# Mutating a minibinder against an RNA polymerase alpha domain

The target is an RNA polymerase alpha subunit C-terminal domain-containing protein from the Terrabacteria group.

Target sequence: MTEANSGHPFPPGMSRPALQALEVAGITSLEDIARHSEAELLKLHGFGPKSIRILRPALEQIGLAFAESGKKR

Starting binder: SLSLREAEDLIEDAEERLHDLFEAMAERGRGRLLAERMREYIAVKSRFIARLQAVKERYSGEERRRELIRAYMEFVRELKKMIAEFERELNQ

Modelled complex:
Amino acid sequence: MTEANSGHPFPPGMSRPALQALEVAGITSLEDIARHSEAELLKLHGFGPKSIRILRPALEQIGLAFAESGKKR
Amino acid sequence: SLSLREAEDLIEDAEERLHDLFEAMAERGRGRLLAERMREYIAVKSRFIARLQAVKERYSGEERRRELIRAYMEFVRELKKMIAEFERELNQ
Repeated sequence: MTEANSGHPFPPGMSRPALQALEVAGITSLEDIARHSEAELLKLHGFGPKSIRILRPALEQIGLAFAESGKKR
Repeated sequence: SLSLREAEDLIEDAEERLHDLFEAMAERGRGRLLAERMREYIAVKSRFIARLQAVKERYSGEERRRELIRAYMEFVRELKKMIAEFERELNQ
């Protein structure tokens, strides 16, 4: 029985270093991705702009988006 | 001319190579070197991320696209410099 996983899985095309970075950060679903801003995710070692490009349409397809940066400027 | 996707792919290739080099440092018991070079990578990437935020705030449309490509390619150059340096260090 492998169901009961929370959320939508990552789309294909993600690199091994990017997937490893997400795993280390405890980010395991598109819903988890949506809790973070692009800038926060880019800080993960091995996670780059290509990962953002792959994830954005996957998020949009299920009605989600990256979080906005909550920092004051 | 270079496209935004091509620049992103170049960053991904360089990040993958660096990841492999960091793994090699760990496998060879080079923990002190690994820590020092990881700090260097973090500093370079932090500057890149800050530049991306500044570009988004300052530019729009085609100007933003051009400025993003410039920022990406500067980051590629910095990553390639680190790769060459780390490869030399692992061959010593």

Every structure and binding outcome here comes from prediction rather than measurement.

## E15W+Y72F

With the starting binder as our template, does E15W+Y72F do anything to predicted binding?

Result: Yes, it weakens it greatly. In the template, E15 on helix 1 grazes the target's G46, F47 and G48, and Y72 on helix 3 rests against target P49. The variant cannot be placed reliably. Bulky tryptophan may crowd the loop, but the two mutations are not separated here.

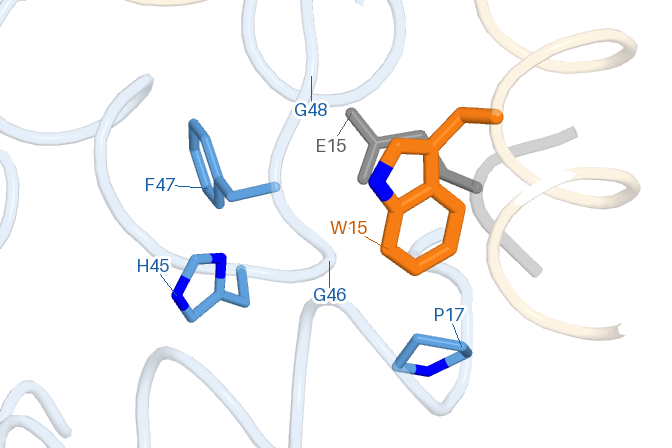
E15W near target P17 and H45 to G48, with the old side chain gray, the new one orange and target residues blue. In every panel, a dashed line is a polar contact in that particular model; a bond that most other predictions lack is treated as absent in the text.

## I49E

How does I49E change the modelled interaction?

Result: It weakens it severely. The binder's I49, on helix 2, lies against target A39, L42 and K43, and with glutamate no dependable complex emerges. Despite the nearby lysine, this patch probably offers mostly hydrocarbon, a poor home for a charge.

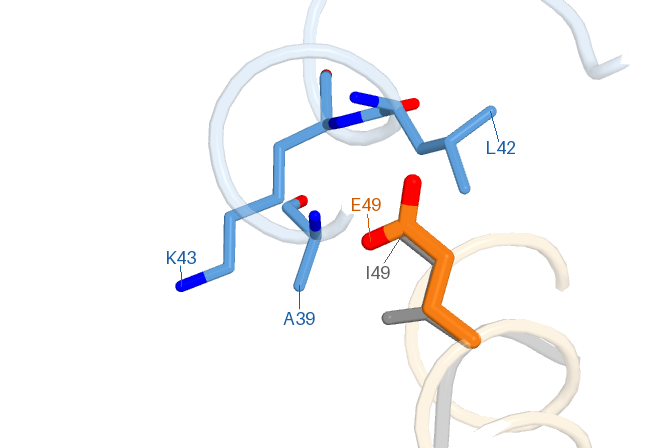
I49E laid onto the template's pose, beside target A39, L42 and K43.

## I11L

Given I11L, is the binder expected to hold the target more firmly?

Result: No, far less firmly. Either side chain reaches from helix 1 to target P49, and the binder's E12 even gains packing against target S15. Leucine branches differently from isoleucine, but the contacts do not explain the drop.

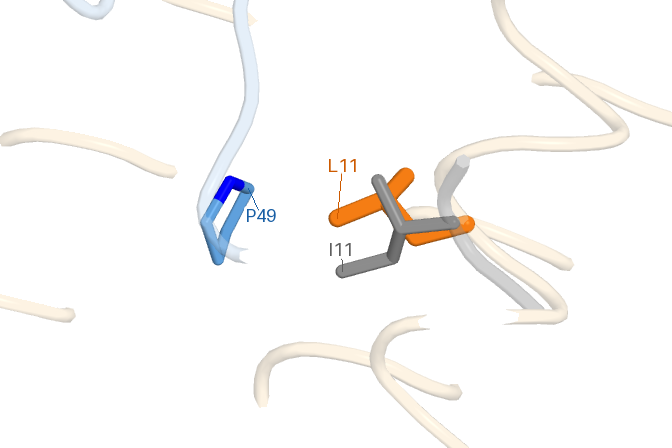
I11L beside target P49.

## Y72T

Suppose we are considering ordering Y72T. Is it predicted to bind better or worse than the template?

Result: Much worse. Threonine loses the tyrosine's contact with target P49, and the binder's Y41 loses its hydrogen bond to the backbone of target G46. The small side chain is probably too short to reach the proline from helix 3.

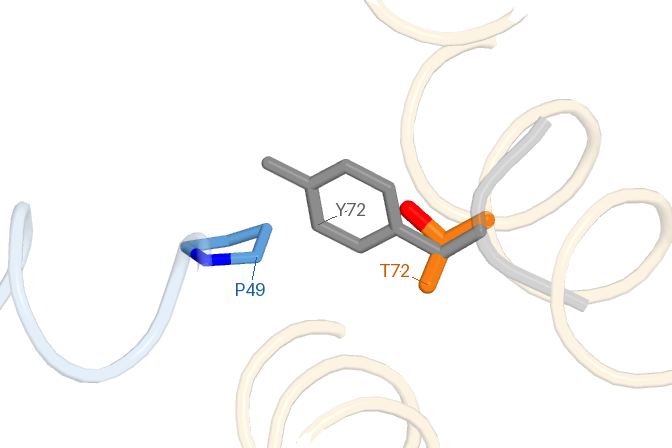
Y72T with target P49.

## E8D+E12Y

Does E8D+E12Y, on helix 1, affect computed binding at all?

Result: Yes, it weakens it. The template's E8 touches target P49 and forms a salt bridge with R53, while its E12 hydrogen-bonds to target S15 and leans on K50. The variant docks differently, with both new residues meeting target R16, D8 through a salt bridge. Neither mutation can be blamed alone.

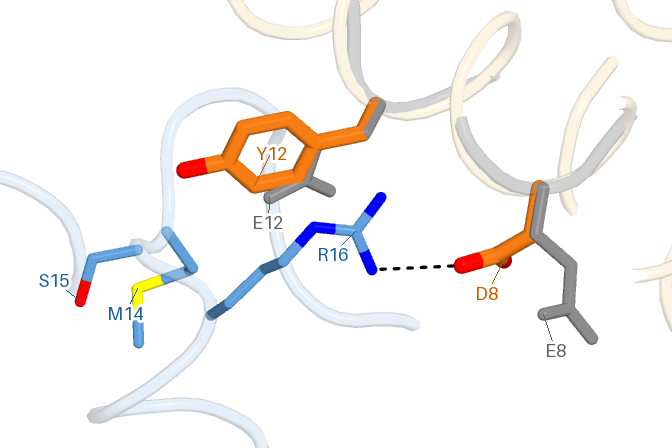
E8D+E12Y near target M14, S15 and R16, with the old binder laid onto the new pose.

## E12D

What does E12D do to the predicted interaction?

Result: It strengthens it. Aspartate gives up the hydrogen bond to target S15, but stays against K50 and adds a salt bridge to it. The binder's Q53 also picks up target A39. The shorter acid plausibly positions its charge better for the lysine. This variant becomes the template.

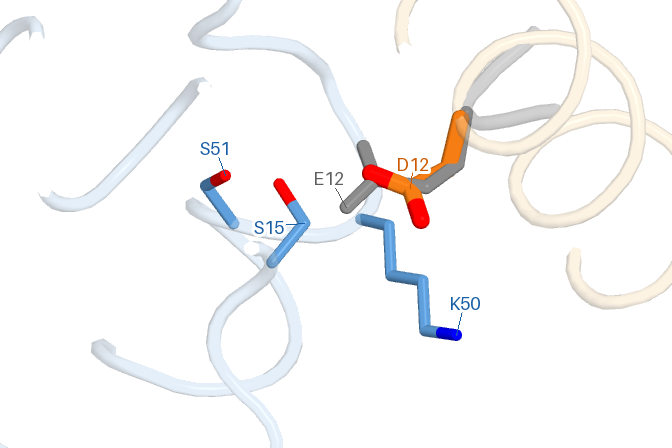
E12D with target S15, K50 and S51.

## D9E

With D9E, does the modelled binder grip more tightly?

Result: No, less tightly. On helix 1, D9 forms salt bridges with both K50 and R53 of the target, whereas glutamate engages only K50. The backbone hydrogen bond between binder R5 and target R53 disappears, as does binder Q53's contact with target A39. The extra length seems to spoil a fit between the positive charges.

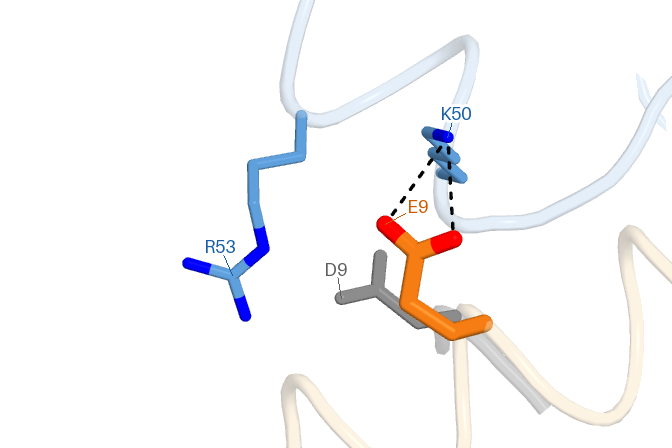
D9E with target K50 and R53.

## I49S

If we order I49S, should we expect better or worse binding?

Result: Far worse, by prediction. Isoleucine nestles against target L42 and K43, while the serine variant finds no convincing pose. As with glutamate, a polar group appears unable to replace that hydrophobic contact.

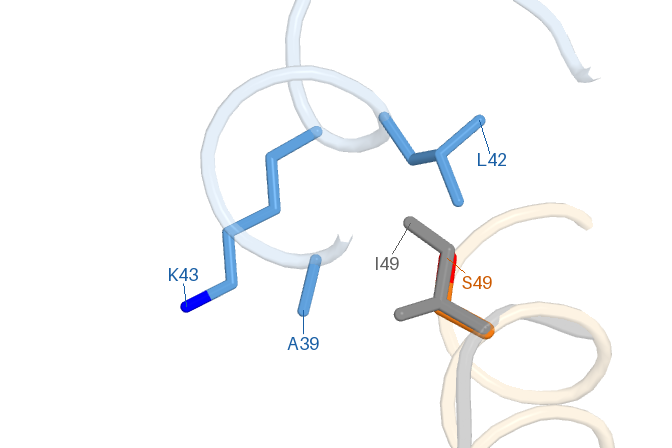
I49S laid onto the template's pose, near target A39, L42 and K43.

## K45S

Does K45S make any difference to predicted binding?

Result: Yes, it weakens it sharply. From helix 2, K45 hydrogen-bonds to the backbone of target L42, L44 and F47. With serine, the binder's placement becomes uncertain. Lysine's long arm can present a positive tip to several carbonyl oxygens at once, which serine presumably cannot imitate.

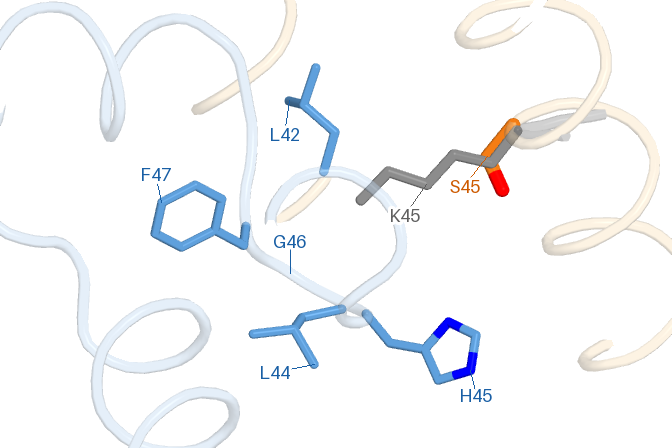
K45S laid onto the template's pose, with target L42 and L44 to F47.

## E8S+I11F

How does E8S+I11F alter the computed interaction?

Result: It weakens it greatly. The template's E8 lies against target P49 and K50 and pairs with R53, and its I11 also touches target P49. No trustworthy pose remains. The lost charge, the bulkier ring or both could be responsible.

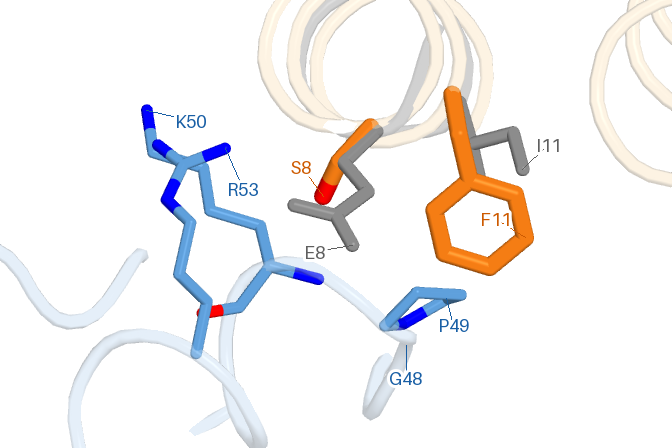
E8S+I11F laid onto the template's pose, near target G48, P49, K50 and R53.

## D12W+F48S

Carrying D12W+F48S, is the binder predicted to hold on more firmly?

Result: No, much less firmly. The pose changes, and binder position 12 trades its salt bridge with target K50 for tryptophan packing against R16. On helix 2, serine loses the contact F48 makes with target P49. Either loss may matter.

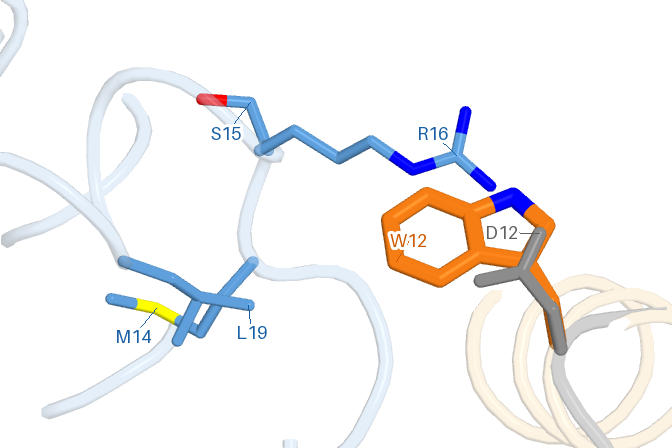
D12W near target M14, S15, R16 and L19, with the old binder laid onto the new pose.

## R5T+F48R

Before ordering R5T+F48R, we ask whether its modelled binding is better or worse than the template's. Which is it?

Result: Far worse. R5 on helix 1 lies against target R53 and makes a backbone hydrogen bond with it, despite their like charges. Threonine only brushes it. Arginine at binder position 48 loses target P49, while binder E8 and I42 lose their packing with target K50 and H45, respectively. Any relief from repulsion is apparently outweighed.

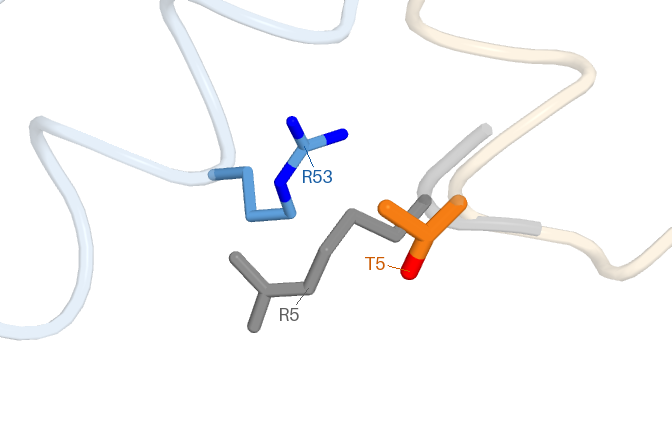
R5T with target R53.

## R5V+I49A

Does R5V+I49A shift predicted binding?

Result: Yes, it weakens it. Valine still touches target R53 but lacks the hydrogen bond, and alanine still meets target L42 and K43, presumably with less surface. Binder K45 gains contact with target K43, but binder E23 loses its salt bridge to target R16, and binder K56 approaches the similarly charged target R56. Each mutation's share is unknown.

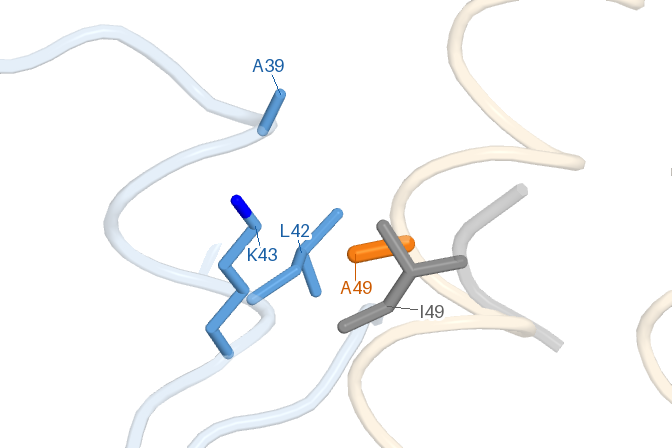
I49A with target A39, L42 and K43.

## H19S

What happens to the modelled interaction with H19S?

Result: It weakens drastically. H19 on helix 1 sits against target P17 and hydrogen-bonds to R16 and Q20. The variant has no reliable docking position. Histidine offers both a flat ring and polar nitrogens, and serine probably lacks the surface and reach to substitute.

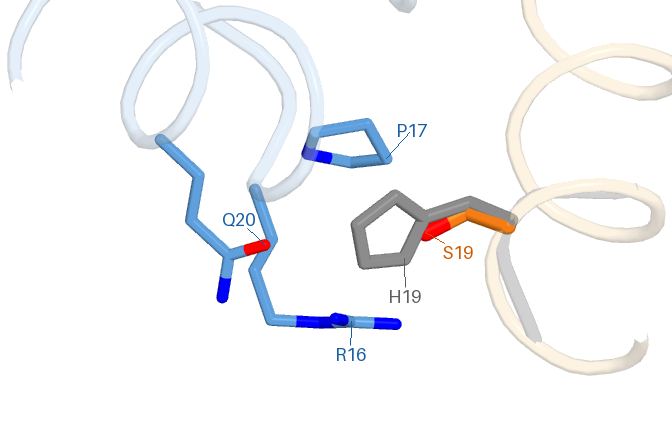
H19S laid onto the template's pose, beside target R16, P17 and Q20.

## E16T+I49L

With E16T+I49L, is a firmer hold predicted?

Result: Yes, the modelled hold is firmer. Threonine on helix 1 keeps the contact with target P17, and leucine keeps those with target L42 and K43. Binder D12 gains a hydrogen bond to target S15, while binder F48 and Q53 let go of target P49 and A39, respectively. An uncharged residue may suit the proline better, or leucine may fit its patch better, but neither is tested alone. Both mutations enter the template.

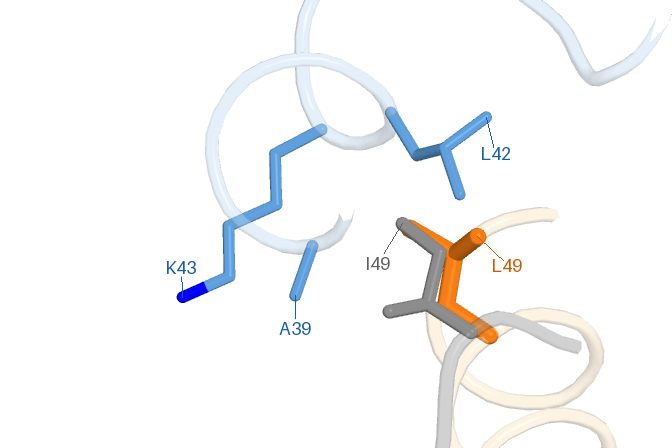
I49L with target A39, L42 and K43.

## L10A

Say L10A is up for ordering. Is its expected binding better or worse?

Result: Neither, it is about the same. Position 10 on helix 1 makes no lasting contact with the target as either leucine or alanine, which probably explains the tolerance. The template keeps L10.

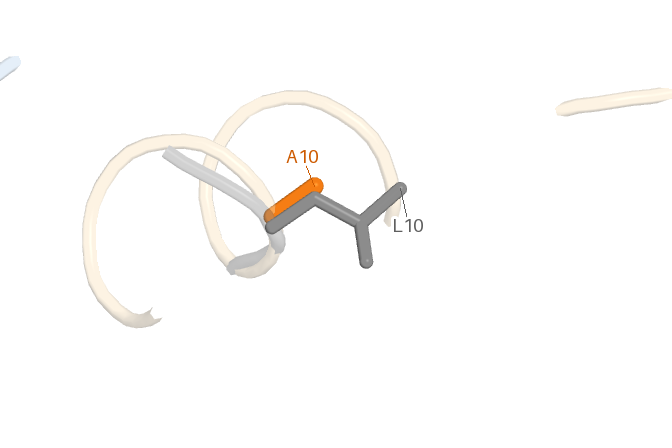
L10A, with no target residue close enough to be drawn.

## R5E+Y72F

Does R5E+Y72F do anything to computed binding?

Result: Not really, and the template stands. Glutamate stays against target R53, shedding both the like-charge pairing and the backbone hydrogen bond. Phenylalanine preserves the contact with target P49. Unless the mutations offset each other, the tyrosine hydroxyl looks dispensable, which casts suspicion on E15W in the first variant.

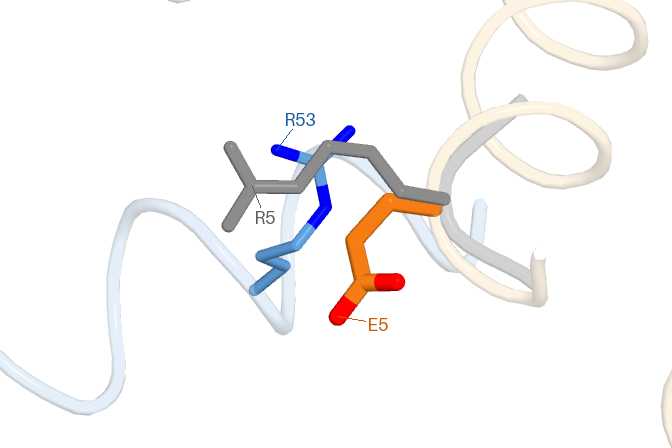
R5E with target R53.

## The best design and what this target wants

The best design carries E12D+E16T+I49L and is predicted to bind far better than the start, with a confidently modelled interface.

Final sequence: SLSLREAEDLIDDAETRLHDLFEAMAERGRGRLLAERMREYIAVKSRFLARLQAVKERYSGEERRRELIRAYMEFVRELKKMIAEFERELNQ

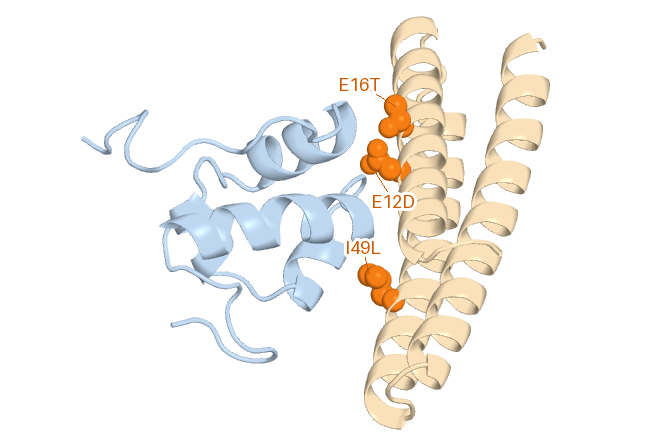
The final complex, with the target pale blue, the binder pale orange and side chains that differ from the start as orange spheres.

On the binder's helix 1, the predictions favor acids of particular lengths facing target K50 and R53: aspartate over glutamate at 9 and 12, with E8 retained. They also favor isoleucine over leucine at 11, against target P49, and histidine at 19, against target P17 and Q20. Threonine fits at 16, though it is tested only alongside I49L.

On helix 2, they favor lysine at 45 to bond with the target's backbone and a sizeable aliphatic residue, leucine or isoleucine, at 49. Binder Y41 and I42 against target H45, and binder D20 paired with target R16, complete that picture but are untested. On helix 3, an aromatic ring at 72 appears to suit target P49.

The predictions argue against serine at binder positions 19, 45 or 49, glutamate at 49 and threonine at 72. Variants with aromatics at 11, 12 or 15, or polar replacements for F48, also fare poorly, although that evidence comes only from paired mutations.